How can a small protein grip a surface where oily and charged groups lie side by side? The target here is a Sel1 repeat family protein from Cupriavidus sp. USMAA2-4, possibly a single domain of it. Its largely helical site mixes aromatic rings and leucines, which favor burial, with acids, amides and an arginine, which need water or polar partners. Every structure and binding outcome below is computed rather than measured.

Target sequence: MAALWCQKGEGTAVDPERCAHWIERLQALADDGNLEAQWELSCMQRWGDIVSLDIRIANHWLERAAKGGYGEAQHLLAWYYQTGQYGYPVDLSKANAWYEKAFALGNPETLYLFALREFQDGKPTEAAIRLLKQAADKGFSQARYVLEDFGY

Starting sequence of the 66-residue minibinder: SASRRTLIRLAISYLLFGALEIDDETIDEVAEKFGLDEDSADEIKEIFADYDPDDYPELYDKYINQ

This is the structural model for those sequences.
């Protein structure tokens, strides 16, 4: 929450010194292995407004979070290997391996992606419905809206 | 039954998550997968006409995270 606030510059208008102290604490937490802090630092270094963008540092934190079992990081890392974006080579074997790990953890975004793979002729298959229900149960609101629109 | 808006959003989500290259041929294939007509496929092509991977977070917020 505070990281997003500072990243978009909204917190900077309120208290720049508090944002700076929060970023230092976030760095310390990430260094100690906190997965959420590592994930937040990867986002800040990739897309943030507050810190200098550095794709190498962003990738470092992303990979550490993914290796530690942070499902959102695993999903994004898989996408980078699938697309070859942000300095990653296209490597579909690695992409699939990371997607499977995120899926095994029940990452809602990954459940939603796998559900979309199971659509045919504009309609969800039984497998798609099961995956959408799992994603919705984990709080992925878009999956719930899709289910409701199809009458499930 | 699902609305056309929902099917377009599903197609866009699928393209953002799963396509190696987002071009007109791929968009037509994905539109068919989600049961969309040619006009809807053309609408999607306009959305991706100037697509740059750096646009991903904005498109994600607009079409997936709503």
């Amino acid at each position: 929450m505070a990281a997003l606030w500072c990243q978009k510059g909204e917190g900077t208008a309120v208290d720049p010194e508090r944002c700076a102290h929060w970023i230092e604490r976030l760095q310390a937490l990430a260094d100690d292995g906190n997965l959420e802090a590592q994930w937040e630092l990867s986002c800040m270094q990739r897309w943030g407004d507050i810190v200098s963008l550095d794709i190498r540092i962003a990738n470092h934190w992303l990979e550490r979070a993914a290796k530690g079992g942070y499902g959102e990081a695993q999903h994004l890392l898989a996408w980078y290997y699938q697309t070859g974006q942000y300095g990653y080579p296209v490597d579909l074997s690695k992409a699939n391996a990371w997607y499977e790990k995120a899926f095994a953890l029940g990452n809602p975004e990954t459940l939603y992606l796998f559900a979309l793979r199971e659509f045919q002729d504009g309609k969800p298959t039984e497998a798609a419905i099961r995956l959408l229900k799992q994603a919705a149960d984990k709080g992925f609101s878009q999956a719930r809206y899709v289910l409701e629109d199809f009458g499930y | 039954s699902a609305s056309r808006r929902t099917l377009i959003r599903l197609a866009i989500s699928y393209l953002l998550f799963g396509a190696l290259e987002i071009d007109d041929e791929t968009i037509d294939e994905v539109a068919e997968k989600f049961g969309l007509d040619e006009d809807s496929a053309d609408e999607i092509k306009e959305i991706f006409a100037d697509y740059d991977p750096d646009d991903y977070p904005e498109l994600y917020d607009k079409y997936i995270n709503q």

Substitutions are always in the binder. Each variant is made from, and compared with, the best design so far, called the parent.

Problem. Should L10F go into the affinity-maturation round?

Solution. No; it is predicted to undermine binding severely. In the parent, L10 on helix 1 packs against target F119, V146 and F150. With phenylalanine, no reliable bound arrangement emerges. This hydrophobic patch may lack room for a rigid ring.

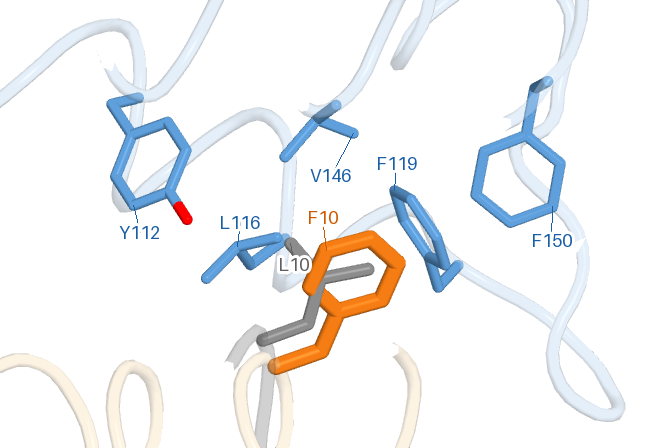
L10F beside target L116, F119, V146 and F150, with the old side chain gray, the new one orange and target residues blue. These views use one predicted model apiece and draw its polar contacts as dashes; a bond that most other predictions lack is treated as absent in the text.

Problem. Does T6S+E32A+Y51A enhance binding to the target?

Solution. No, it reduces predicted binding. On helix 1, S6 keeps threonine's hydrogen bond to target D149 but, lacking the methyl group, loses the packing. Position 32 on helix 2 grazes target D121 either way, while loop position 51 gives up a faint contact with target W79. Lost packing may matter, but no substitution is isolated.

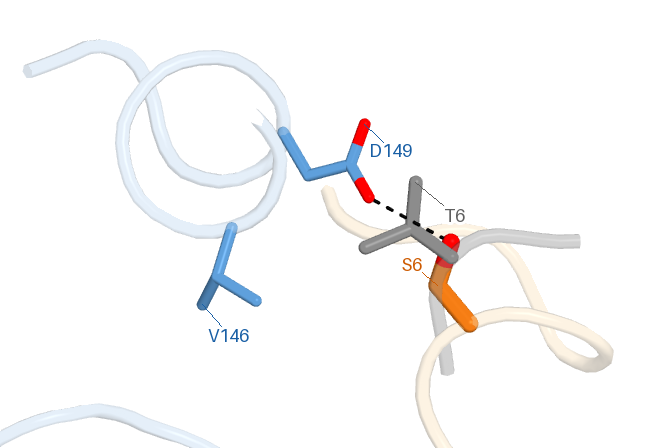
T6S near target V146 and D149.

Problem. Where does L10W stand relative to the parent?

Solution. Far behind it in predicted binding. Replacing the leucine that fits against target F119, V146 and F150 again leaves no trustworthy model of the complex. Both aromatic replacements thus suggest a space suited to a smaller aliphatic group.

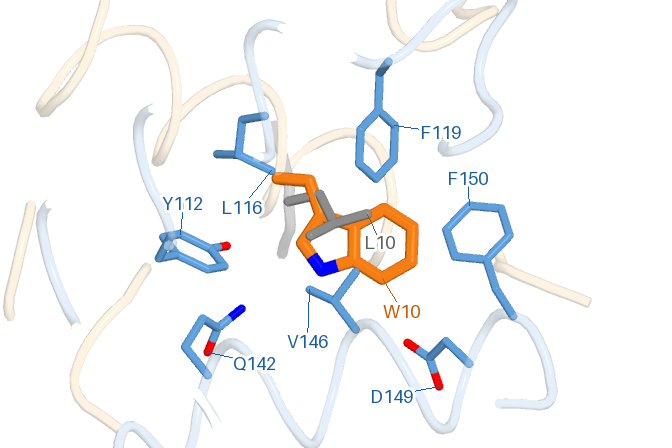
L10W with target Y112, L116, F119, V146 and F150.

Problem. What is the effect of F34L on binding?

Solution. Negative, and strongly so in the prediction. F34 on helix 2 packs against target F119, whereas leucine only brushes target G122. Binder L10 also loses its packing on target V146 and F150. The ring probably supplies a broad face that steadies this whole hydrophobic cluster.

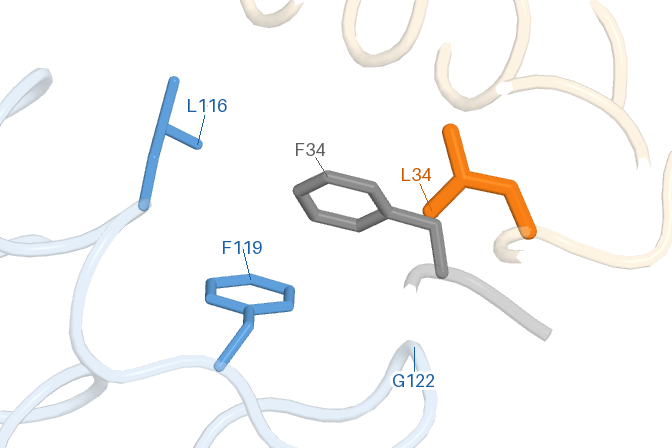
F34L near target L116, F119 and G122.

Problem. With S13G, would the binder hold the target more firmly?

Solution. Yes, more firmly, according to the prediction. S13 on helix 1 only skims target Y112 and L116, and glycine similarly skims L113 and L116. Elsewhere, binder L7 gains packing on target F150 and binder F17 on target H75 and Y99, although some backbone hydrogen bonds and binder L10's packing on F150 disappear. Removing a polar side chain may let the helix settle better against a hydrophobic surface. This variant becomes the parent.

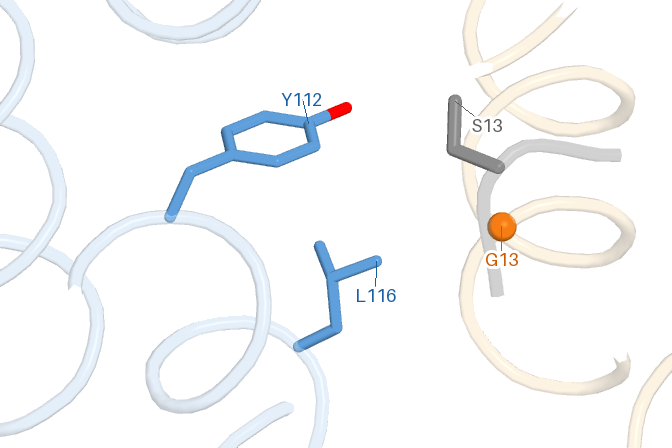
S13G beside target Y112 and L116.

Problem. Does A2L+S3A+T6N belong in the affinity-maturation round?

Solution. No; predicted binding falls sharply. In the opening loop, binder A2 packs on target D149 and F150, and binder S3 hydrogen-bonds to D149. Neither replacement stays in contact. N6 on helix 1 keeps a hydrogen bond to D149 but loses threonine's packing. The grip around this acid seems valuable, though the blame cannot be divided.

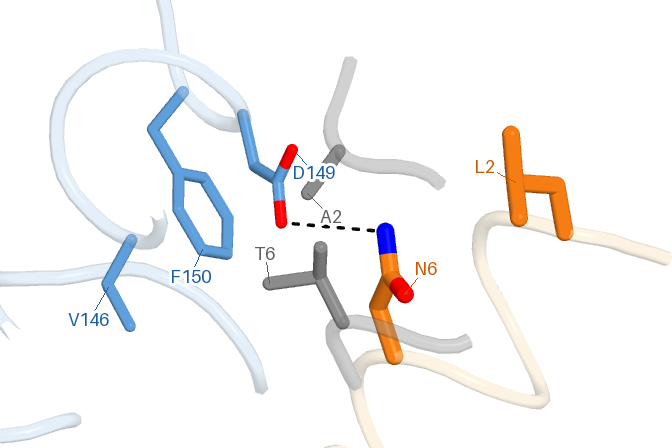
T6N and A2L near target V146, D149 and F150.

Problem. Does K33L strengthen binding?

Solution. No, predicted binding is essentially unaltered. K33 on helix 2 hydrogen-bonds to the backbone of target R117 and F119 and packs on F119. Leucine loses these contacts but keeps a backbone-to-backbone bond with target G122, while binder L10 regains target F150. The lysine's bonds may be worth little because water can replace them. The parent keeps K33.

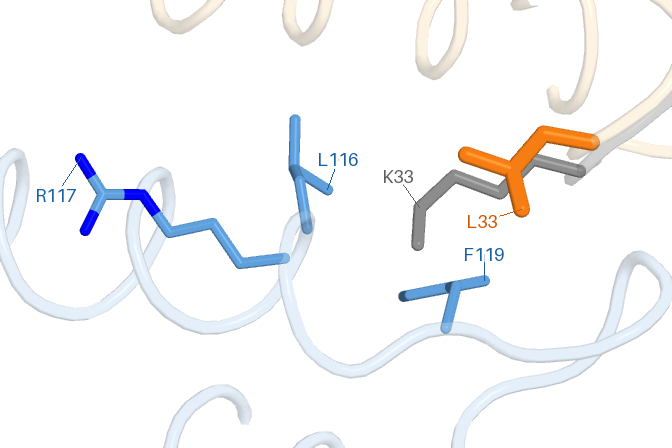
K33L near target L116, R117 and F119.

Problem. How does L16V compare with the parent?

Solution. It is predicted to fall far behind. Position 16 on helix 1 hydrogen-bonds through its backbone to target W79 with either residue, so that contact does not explain the drop. Farther away, binder S3 loses target D149 and binder F17 loses packing on target Y99. Valine branches close to the backbone and suits helices less well, so it may disturb the helix's placement.

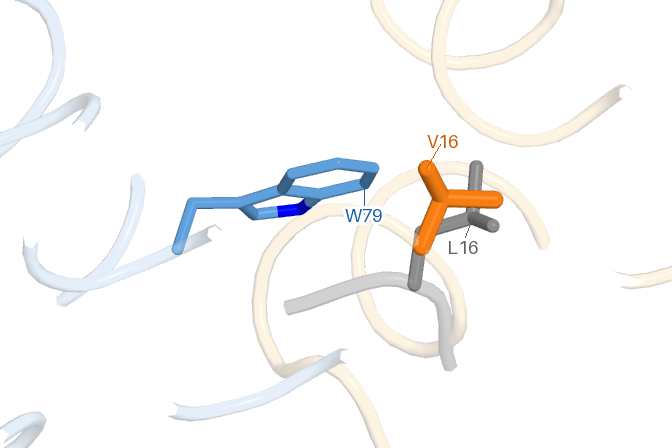
L16V beside target W79.

Problem. What is the effect of I64L on binding?

Solution. Strongly negative, as modelled. I64 on helix 4 packs against target L113, but leucine makes no lasting contact. The binder's distant S3 also loses its hydrogen bonding to target D149. Since the two side chains are isomers, the likely cause is shape: moving the branch may change how the binder sits.

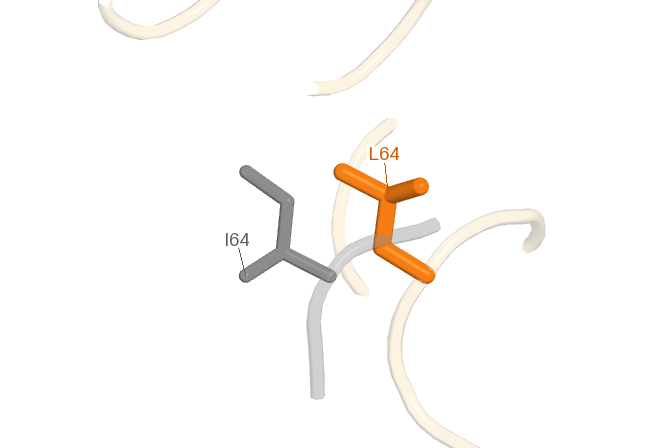
I64L, with the old binder laid onto the new pose and no target residue close enough to draw.

Problem. Would F34M give a firmer hold on the target?

Solution. No, a less firm one is expected. Methionine preserves this helix 2 position's packing on target F119, and the predicted loss is milder than that seen with leucine. A flexible chain can perhaps reach the target's ring without matching the flat, rigid face of phenylalanine.

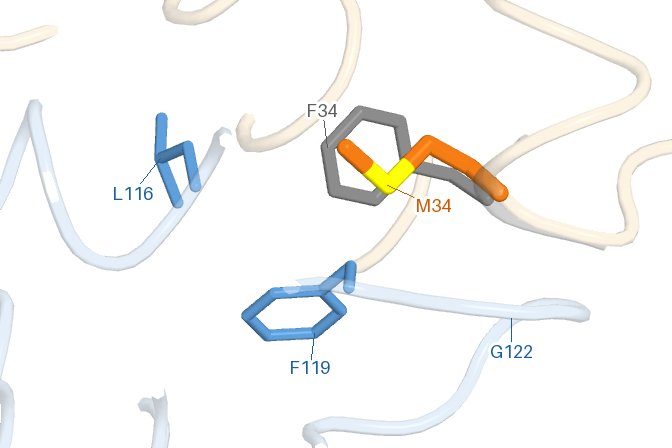
F34M with target L116, F119 and G122.

Problem. Should L20V+F34L+P57S be taken into affinity maturation?

Solution. No; it is predicted to damage binding badly. In the parent, loop residue L20 packs on target L92, F34 on target F119, and P57 of helix 4 on target W79, Q85 and Y86. The variant yields no dependable complex. F34L was harmful alone and could suffice, leaving the other substitutions unjudged.

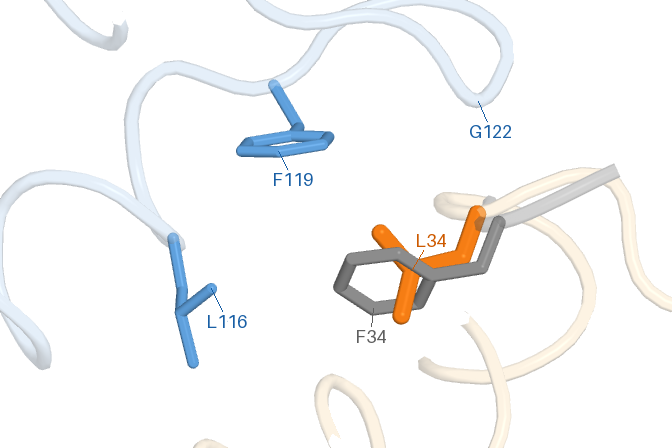
F34L near target L116, F119 and G122.

Problem. Does G13A+K33M+F34L enhance binding?

Solution. No, predicted binding drops steeply, and no credible docked structure remains. The variant adds a methyl group near target L113 and L116, removes the amine that bonds to the target backbone, and takes away the ring against target F119. F34L is again a suspect, so this says little about alanine at 13 or methionine at 33.

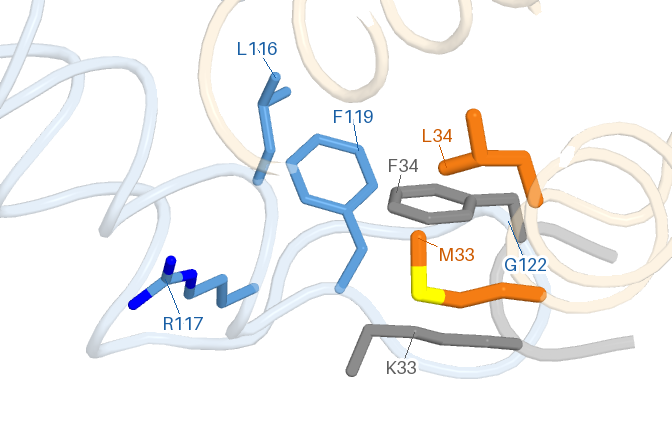
K33M and F34L near target L116, R117, F119 and G122.

Problem. Where does N65R stand against the parent?

Solution. Ahead of it in predicted binding. N65 on helix 4 makes only glancing contact with target E109 and F140. Arginine packs against E109 and forms a salt bridge with it. Its length and positive charge plausibly turn a near miss into a useful pairing. This variant becomes the parent.

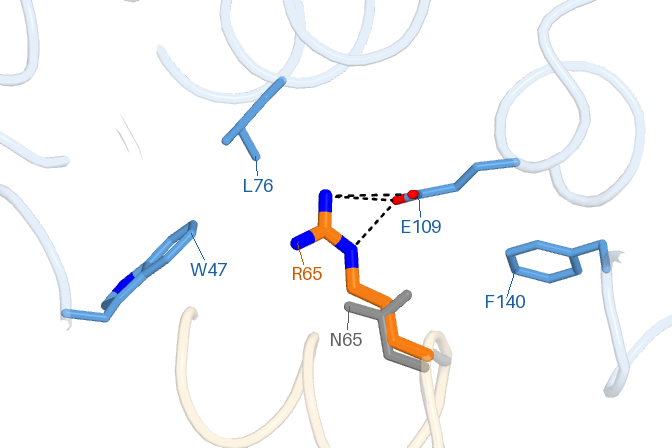
N65R with target W47, L76, E109 and F140.

Problem. What does L16F+F17Y+L20Y do to binding?

Solution. The predicted effect is strongly negative. On helix 1, F16 packs on target W79, and its backbone hydrogen bond moves from W79 to Q82. Y17 keeps most of phenylalanine's packing, loses target H75 and adds a hydrogen bond to target R117. Loop residue Y20 still packs on target L92, but binder I64 loses target L113. The added bulk may displace helix 4, though no single substitution can be blamed.

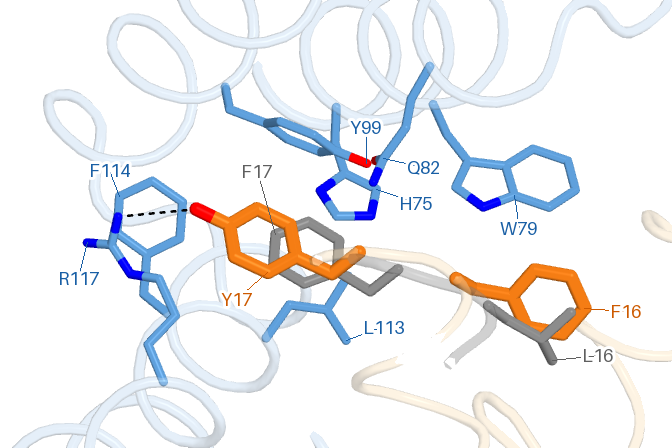
F17Y and L16F among target W79, Q82, Y99, L113 and R117.

Problem. With A19G, would the binder hold on more firmly?

Solution. No, less firmly, by prediction. Loop residue A19 has no persistent target contact, and glycine only grazes target Q82. Yet packing is lost between binder L20 and target L92, binder P57 and target Y86, and binder R65 and target E109. Glycine's flexibility may loosen a loop that positions other residues.

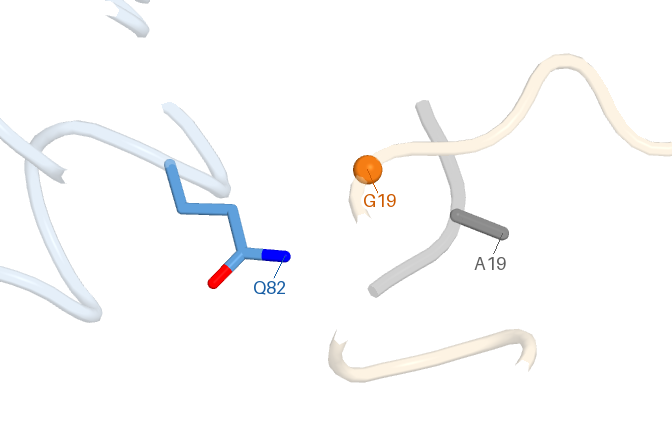
A19G beside target Q82.

Problem. Should F17Y go into the affinity-maturation round?

Solution. It is optional; predicted binding seems unaffected. Tyrosine keeps the backbone hydrogen bond to target Q82 and the packing on target Y99, L113, F114 and R117, losing only H75. The hydroxyl appears tolerated, which points to L16F, L20Y or the combination as the cause of the earlier triple variant's loss. The parent keeps F17.

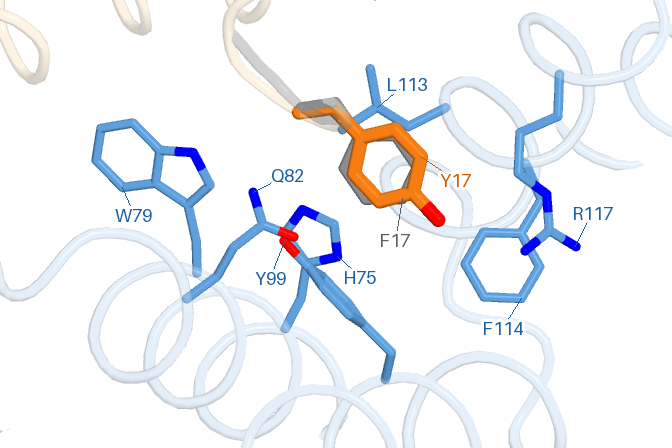
F17Y among target H75, Q82, Y99, L113, F114 and R117.

Problem. Does S1H+F34L+I64L improve binding?

Solution. No, it greatly reduces predicted binding. Position 1, at the start of the opening loop, scarcely reaches target D149 either way. L34 and L64 make only faint contacts in place of packing on target F119 and L113, and binder F17 loses target Y99 and F114. Each leucine substitution was damaging alone, so histidine's part is unknown.

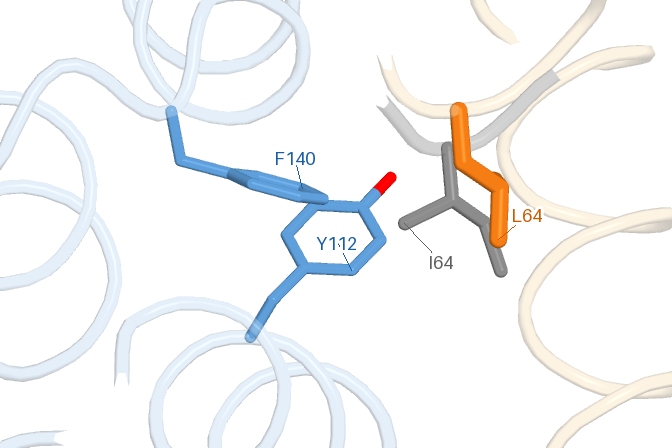
I64L near target Y112 and F140, with the old binder laid onto the new pose.

Problem. How does F17L rank beside the parent?

Solution. Behind it, as computed. Leucine keeps the backbone hydrogen bond to target Q82 and the packing on target L113, but no longer packs on H75, Y99, F114 or R117. Since tyrosine is tolerated, this broad pocket seems to need an aromatic ring to span it.

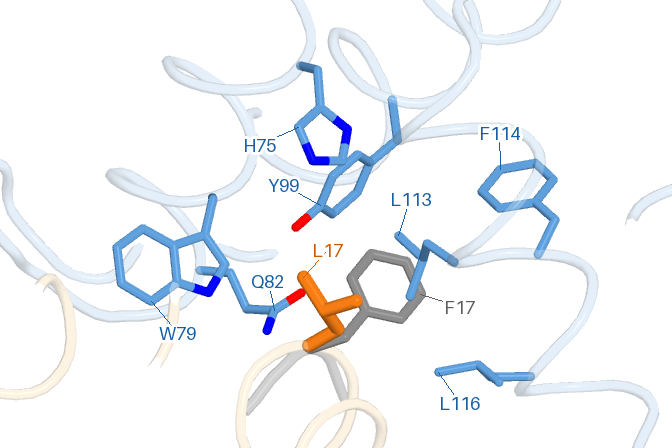
F17L among target H75, W79, Q82, Y99, L113 and F114.

Problem. What is the effect of G18S+V30A+P57D on binding?

Solution. Positive, in the prediction. On helix 4, P57 packs on target W79, Q85 and Y86, whereas aspartate hydrogen-bonds to W79 and Q85, whose indole and amide groups suit a carboxylate. Position 18 on helix 1 trades a light touch on target Q82 for one on R117, and position 30 on helix 2 has no stable target contact either way. Binder I64 also gains packing on target Y112. P57D offers the most direct explanation, but it is not isolated. All three substitutions are kept.

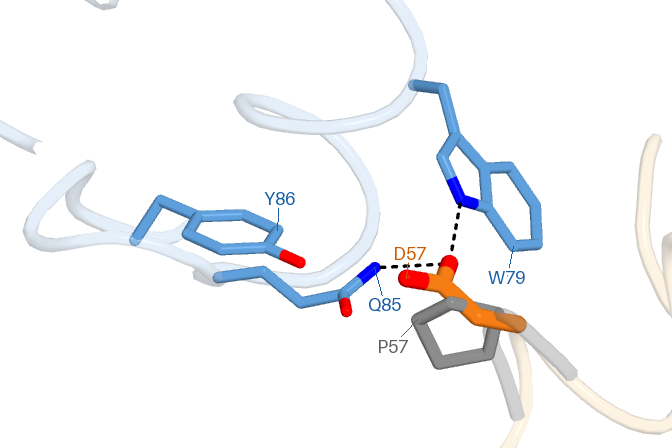
P57D with target W79, Q85 and Y86.

This last variant is the best design overall, carrying S13G, G18S, V30A, P57D and N65R. It is predicted to bind far better than the start, with a confidently modelled interface.

Final sequence: SASRRTLIRLAIGYLLFSALEIDDETIDEAAEKFGLDEDSADEIKEIFADYDPDDYDELYDKYIRQ

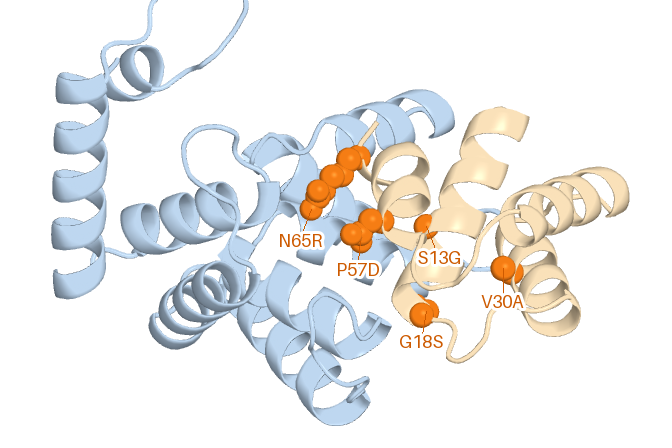
The final complex, with the target pale blue, the binder pale orange and side chains that differ from the start as orange spheres.

For this target, the predictions favor a closely fitted hydrophobic center. The binder needs leucine at 10 against target L116, F119, V146 and F150, and phenylalanine at 34 against target L116 and F119. Position 17 calls for phenylalanine or tyrosine across target Y99, L113, F114 and R117, and position 64 for isoleucine against target Y112 and L113. Glycine is preferred to serine at 13, while leucine at 16 and alanine at 19 seem to support the binder's placement.

Around that center, the predictions favor matched polar groups: binder S3 and T6 at target D149, arginine at 65 opposite target E109 and, on evidence from a combined variant, aspartate at 57 beside target W79 and Q85. Position 33 accepts lysine or leucine. They disfavor aromatic rings at 10, leucine at 17, 34 or 64, methionine at 34, valine at 16 and glycine at 19. Even substitutions that look conservative can carry a large predicted cost here, apparently because the site reads the shape of a side chain as well as its hydrophobicity.